Designing a minibinder against a copper amine oxidase-like N-terminal domain

A protein surface that mixes hydrophobic side chains, charges and exposed backbone poses a chemical problem: a binder must cover the oily parts without stranding polar groups away from water. The target here was such a surface, on the copper amine oxidase-like N-terminal domain-containing protein from Anaerotignum. All structures and binding outcomes below were computed, and none was tested by experiment.

Target sequence: MQVLKEDFIVLEQFYPNAQIDSQQICLSLNNNTLTVNGIEKSVRVSPYISENGYVMLPLRELATALPNLEVAWDKERNTACLYTADRWHDLLAEIPLESQTASFHGQPLALREPATEKDGRTFLSLRDAANICGIRNSEITWDAETQTVRIDKDFITYT

Starting binder, 70 residues: QFRIRLSFSFSEDKEKQEEVLKEFKEILKKLKSDDLDEEELREKFKELAKKYSGKGFYVFFSFELEEREQ

Predicted complex (target, then binder):
Amino acid sequence: MQVLKEDFIVLEQFYPNAQIDSQQICLSLNNNTLTVNGIEKSVRVSPYISENGYVMLPLRELATALPNLEVAWDKERNTACLYTADRWHDLLAEIPLESQTASFHGQPLALREPATEKDGRTFLSLRDAANICGIRNSEITWDAETQTVRIDKDFITYT
Amino acid sequence: QFRIRLSFSFSEDKEKQEEVLKEFKEILKKLKSDDLDEEELREKFKELAKKYSGKGFYVFFSFELEEREQ
């Protein structure tokens, strides 16, 4: 069974007992519902399409649906901050509102759209949100008919 | 038992991906070592991501290691 994407094949060679668990996340345009592993949750905002045609995702809602990430708001700097959701709480990214540049691992990262505030949330283009949250293109599906972003984020578990 | 949560993503640059994966593989070899130091591994992954991110190239690693067996 091909359980690993190309980028994970190296891990399987070293840890043959590895299992892949997927976190399935669905968000739909103009729908204040987020689905995690088939379970619906009400959320305050929904994805939308920017004037340039980008699907814009709410960073906080996306990151909160992932088990390895935590997001916080820095009010003084109007900046969303992304951390590891573990005991070290490492800073992964800083995303100032209205900026076309984020900080990622202490390095500048250009954004396709400025980080945009809407309805009290920080939004990023789908590709930029995915990059910051570590979601590969092969883990994302866009369904234009249902206007839904589906993310199947793989995690490797060893026991 | 222990648990590894790994997710990663790279910019589309085959040569850089191969460089990153080579270094990543060396870090993972420490998981088999009797002198495993969880904090050292965490720092090495952070350094790897910082080393290769920027200048149009992006690297994400997320790593959690927990050992529960005695």

The binder presented two strands and two helices to the target. Each trial mutated the incumbent, the best design so far. Target residues are labelled as such, and all others belong to the binder.

Trial 1. In I4→T/R5→E/L28→M/K32→N, R5 had rested on target P67 and F155, I4 and L28 had made only light contacts, and K32 no lasting one. Predicted binding was unchanged, so the starting design stayed. E5 only grazed the target, while M28 settled against target Y15 and Y158. Losses and gains may have cancelled.

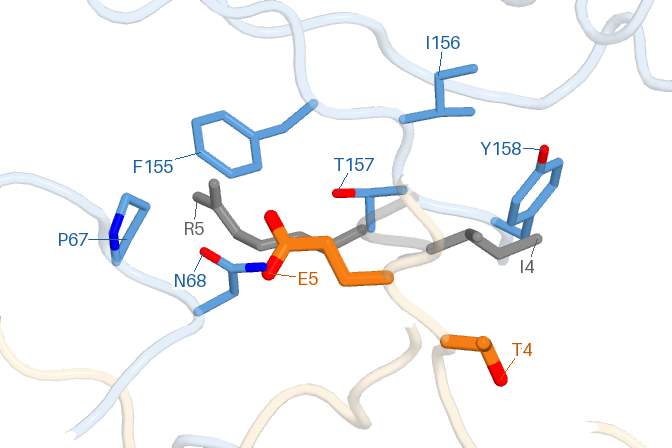
R5→E and I4→T near target P67, F155 and Y158, with old side chains gray, new ones orange and target residues blue. Throughout, dashed lines are the polar contacts of just the one model drawn; the text counts only contacts that most of the models share.

Trial 2. R42→K/K50→I/F60→S altered helix 2 and strand 2. R42 had lain on target W88 and formed a salt bridge with target D90, K50 had brushed target H105, and F60 had covered target L69, L92, F104, C133 and G134. The variant was a poorer predicted binder, with no reliable placement. Serine was plausibly too small and polar for that hydrophobic patch, though the other mutations may have contributed.

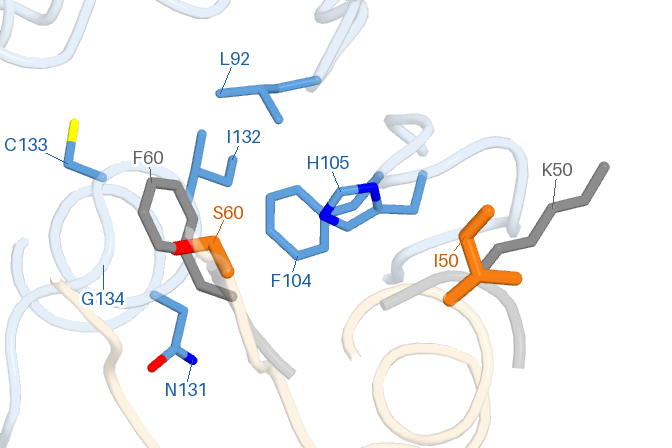
F60→S and K50→I, with target L92, F104, H105 and C133.

Trial 3. S7→E/E12→F/F60→D/S62→E replaced F60 on that patch, S62, which hydrogen-bonded to target N68, and two residues in slight contact. The mutations were predicted to destabilize the complex greatly, and no dependable pose emerged. Burying aspartate among hydrophobic groups is costly, making D60 a likely but unproven culprit.

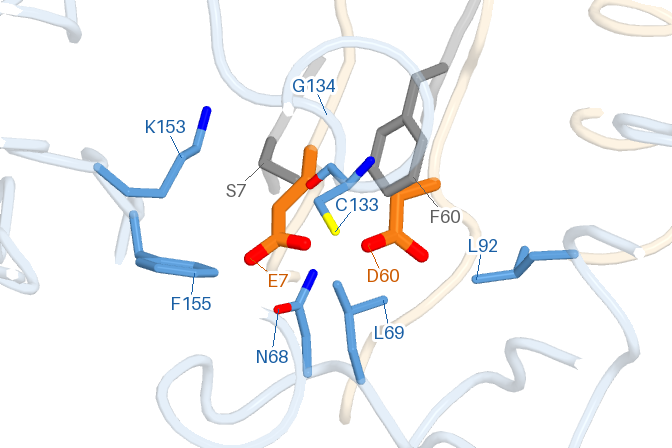
F60→D and S7→E laid onto the earlier pose, with target L69, L92, K153 and F155.

Trial 4. E18→M changed a helix 1 residue with no steady target contact. Predicted binding held level, and the mutation was not kept. M18 reached target V10 and F14, but this peripheral packing apparently added little.

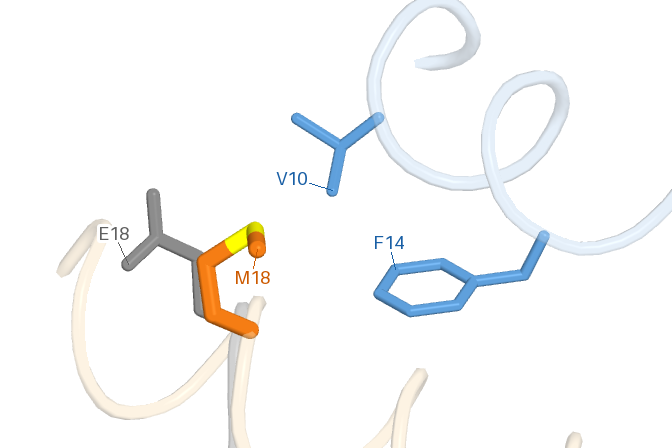
E18→M beside target V10 and F14, with the old binder laid onto the new pose.

Trial 5. F2→A/I4→F/F60→L combined the patch residue with two that skimmed the target's C-terminus. The variant was predicted to bind about as well as the incumbent, which remained. L60 contacted only target L92 and C133, while F4 packed against target Y158 and hydrogen-bonded to it through the backbone. Position 60 seemingly did not require a ring, although F4 may have compensated.

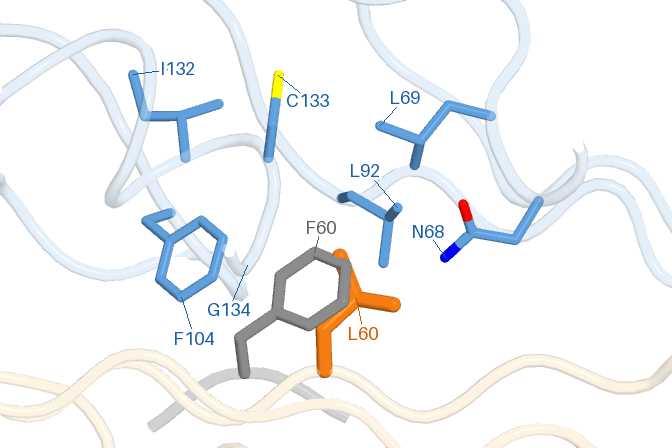
F60→L among target L69, L92, F104 and C133.

Trial 6. In F2→Y/F10→R/F60→Y, F2 had grazed the target, F10 had no regular partner, and F60 still covered the patch. Predicted binding was reduced, and the pose became uncertain. Tyrosine's hydroxyl may have fitted poorly in nonpolar surroundings, but its effect was not isolated.

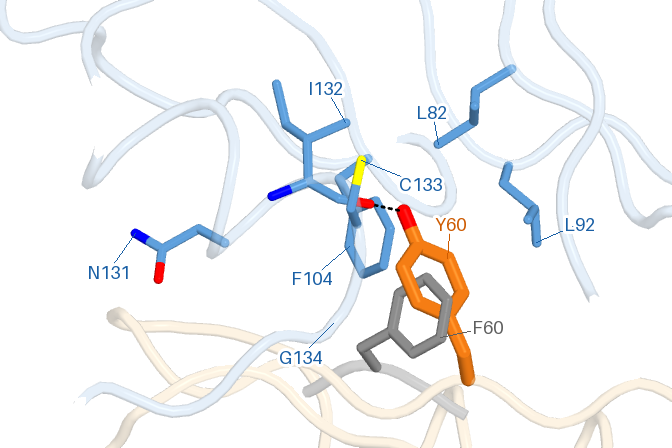
F60→Y with target L82, L92, F104 and C133.

Trial 7. I4→T/F24→L/L31→I involved one residue in light contact with target I156 to Y158 and two with no persistent contact. Predicted binding was unchanged, leaving the incumbent in place. The new side chains were similarly detached, which probably explained the indifference.

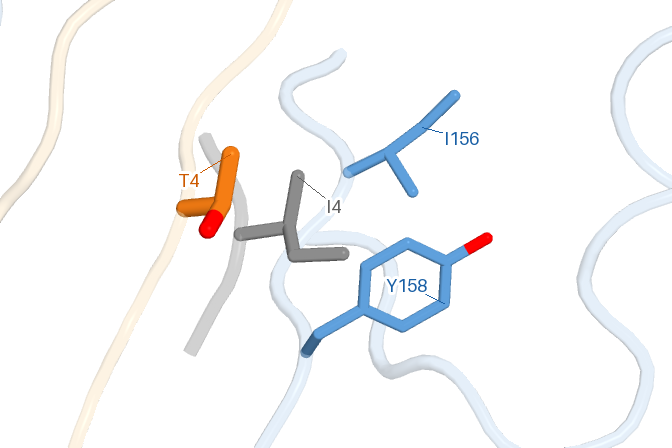
I4→T beside target I156 and Y158.

Trial 8. F60→I changed only the residue spanning target L69, L92, F104, C133 and G134. It was predicted to stabilize the complex and became the incumbent. I60 kept target L69, L92 and C133. Elsewhere, F8 gained a backbone hydrogen bond with target G134, and E38 a hydrogen bond to target W88. Compact, β-branched isoleucine suits a strand and may have let the partners seat better.

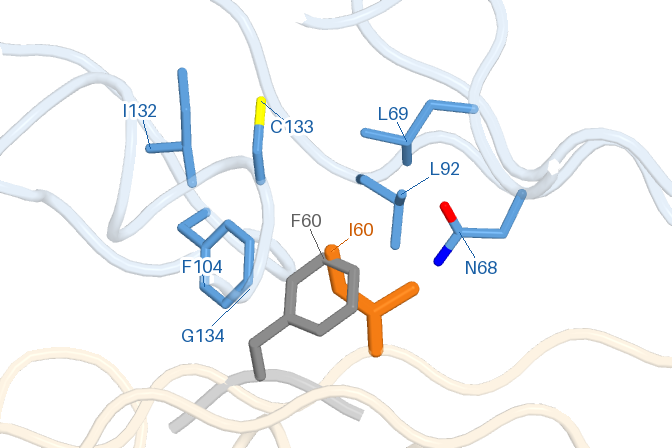
F60→I among target L69, L92 and C133, with the old binder laid onto the new pose.

Trial 9. L21→Y/F24→D/L28→Q/K50→G mainly affected helix 1. In this incumbent, F24 lay against target L11 and Y158, L28 against target F14 and Y158, and K50 against target Q107, while L21 had no steady partner. The variant was predicted to bind far more weakly. The pose shifted, D24 lost contact, Q28 and G50 only grazed the target, and Y21 met target D7. Polar replacements likely spoiled a hydrophobic face, and glycine may have loosened helix 2.

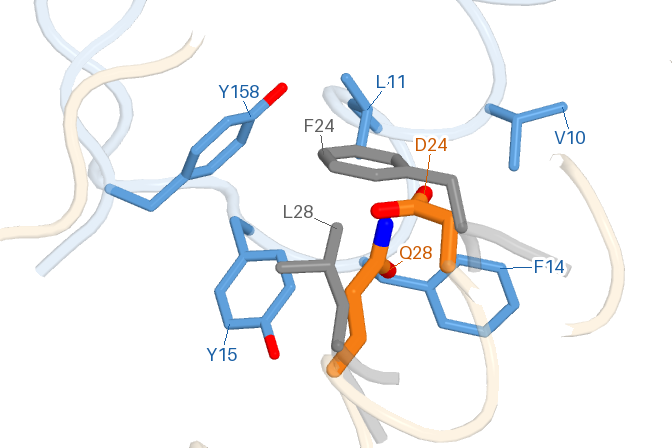
L28→Q and F24→D near target L11, F14, Y15 and Y158.

Trial 10. R5→M replaced the arginine lying across target P67 and F155. Predicted binding was reduced. M5 retained only target F155, and the contacts of E38 with target W88 and K50 with target Q107 weakened. Arginine's reach may have mattered, but glutamate had been tolerated alongside other mutations in trial 1, so no simple rule followed.

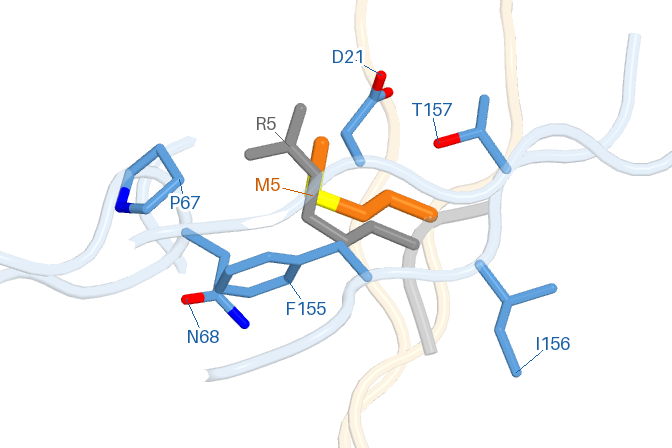
R5→M near target D21, P67 and F155.

Trial 11. In L6→M/S7→N/E66→I, L6 had both packed on target I156 and paired with its backbone, while the other two touched the target lightly. The result was a poorer predicted binder. M6 kept the backbone bond without the packing, N7 met target K153 and F155, and E38 lost its hydrogen bond to target W88. These losses perhaps outweighed new contacts, including a salt bridge from R5 to target D21.

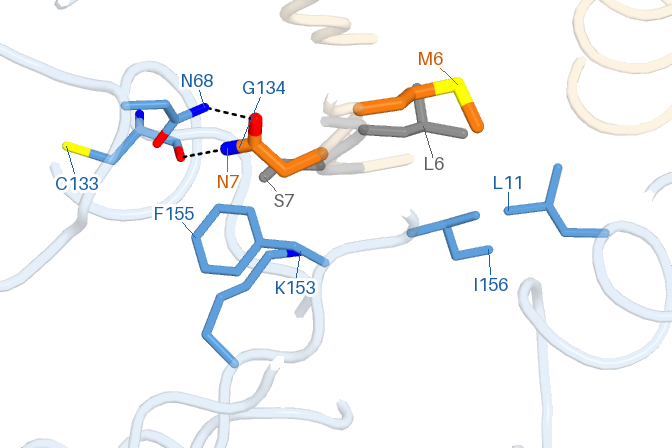
S7→N and L6→M with target K153, F155 and I156.

Trial 12. R3→N/S9→V/R42→H/K50→H altered four contacting residues. R3 had engaged target Q19, T157 and T159, S9 the backbone of target I135, R42 target W88 and D90, and K50 target Q107. Predicted binding was improved, and all four mutations were carried forward. V9 packed along target G134 to R136, H42 kept target W88 and hydrogen-bonded to target D90, H50 bonded to the backbone of target H105, and N3 stayed on target T157. Together these apparently outweighed the lost salt bridge and F8's lost backbone bond.

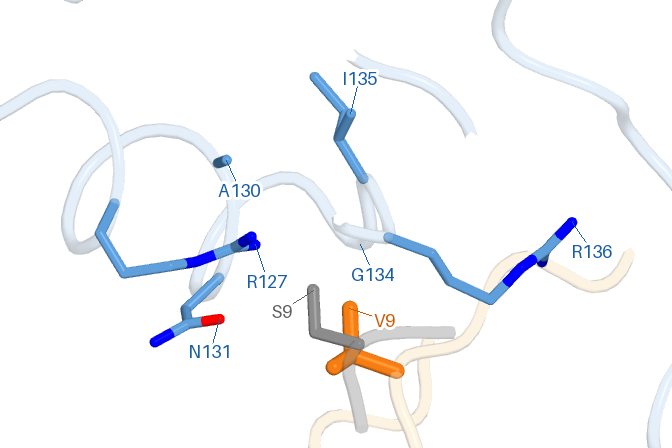
S9→V beside target G134, I135 and R136.

Trial 13. K14→E reversed a helix 1 charge with no steady target contact. It was predicted to destabilize the complex. E14 also stayed clear, and F24 slipped off target Y158. Direct contacts did not explain this, though repulsion from the net-acidic target was possible.

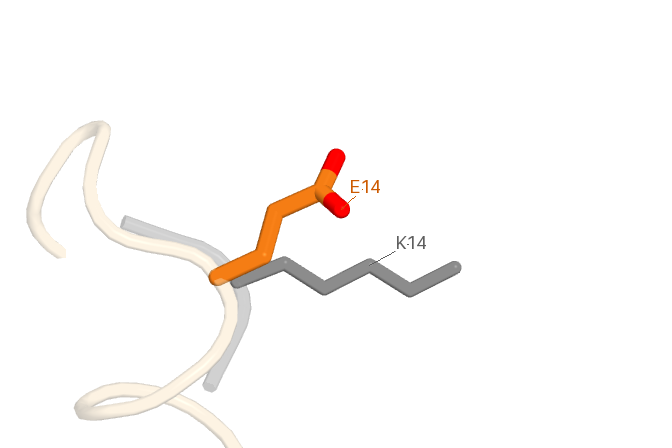
K14→E with the old binder laid onto the new pose and no target residue close enough to draw.

Trial 14. K25→M changed another helix 1 lysine, by then without a stable partner. The variant was predicted to bind more weakly. M25 reached target F14 and Y15, but S7 lost its hydrogen bond to target K153, and F8 and V9 left target R136. The helix may have gained packing at strand 1's expense.

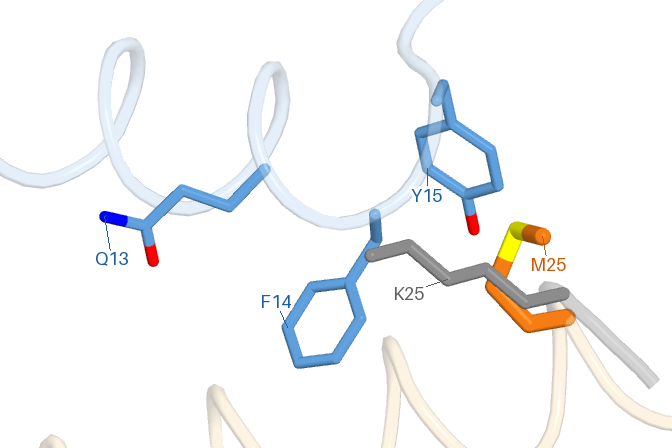
K25→M near target Q13, F14 and Y15.

Trial 15. In L6→G/S7→G/F24→L/L28→I, L6 had paired with target I156, S7 had hydrogen-bonded to target G134 and K153, and F24 and L28 had leaned on target Y158. Predicted binding was reduced. G6 kept its backbone bond, but S7's bonds vanished, R5 left target P67 and F155, and L24 and I28 moved onto the target's N-terminal region. Adjacent glycines probably made strand 1 too flexible.

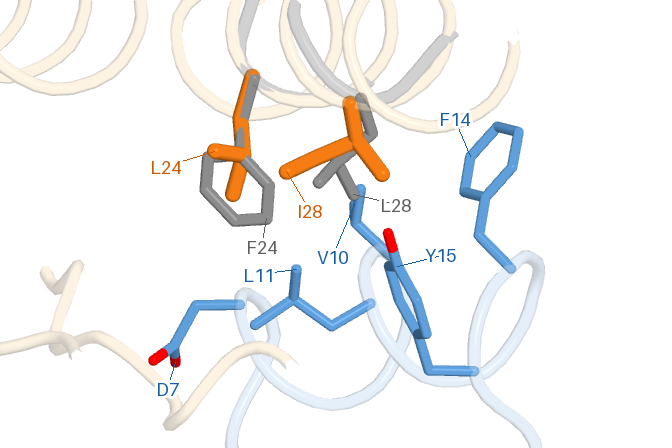
L28→I and F24→L near target V10, L11, F14 and Y15, with the old binder laid onto the new pose.

Trial 16. L6→F/L21→F/V59→L changed L6 and V59, whose backbones bonded to target I156 and H105 respectively, and the unengaged L21. The variant was a better predicted binder and took over as incumbent. Both bonds survived, F6 added packing on target I156, and F21 reached target L11. L31 replaced F24 and L28 against target Y158. The larger rings plausibly filled space between the partners, though no mutation was tested alone.

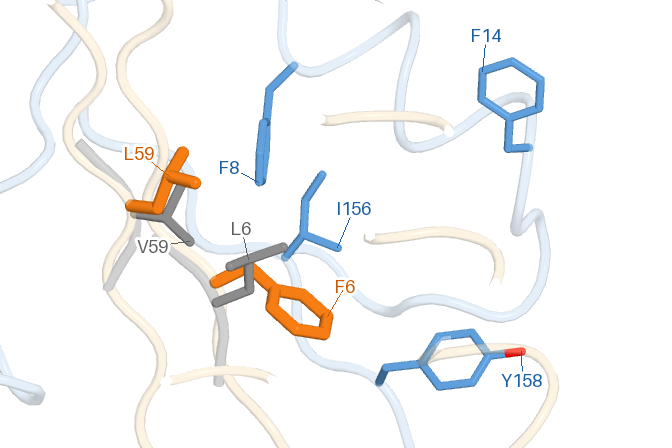
L6→F and V59→L, with target F8, F14, I156 and Y158.

The best design combined the mutations of trials 8, 12 and 16. It was predicted to bind far more tightly than the start, with a confidently modelled interface.

Final sequence: QFNIRFSFVFSEDKEKQEEVFKEFKEILKKLKSDDLDEEELHEKFKELAHKYSGKGFYLIFSFELEEREQ

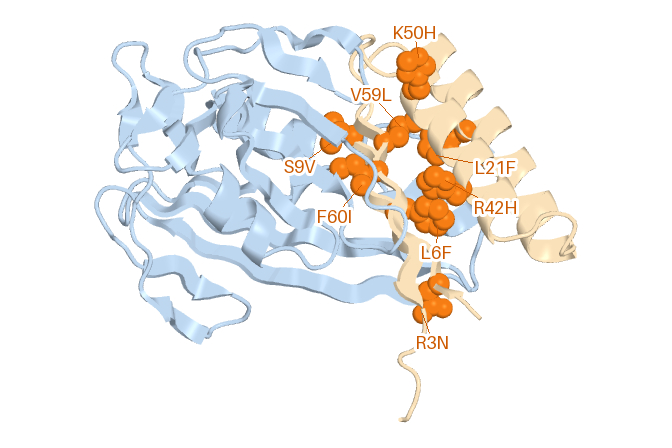
The final complex, with the target pale blue, the binder pale orange and side chains that differ from the start as orange spheres.

For this target, the predictions favored a binder strand pairing through positions 4 and 6 with target Y158 and I156, with arginine at 5, a large hydrophobe at 6 and valine at 9. The clearest preference was isoleucine at 60, against target L69, L92 and C133, with aromatic Y58 covering target F104. Helix 1 offered hydrophobic positions 21, 24, 28 and 31 to target L11, Y15 and Y158. Helix 2 supplied polar partners: E38 for target R87 and W88, H42 for target D90, and H50 for the backbone of target H105.

The predictions argued against losing the lysines at 14 and 25 and, less directly because mutations came together, against polar groups at 60, 24 and 28 or glycines in strand 1. Added hydrophobic contact at the periphery was not enough by itself to improve predicted binding.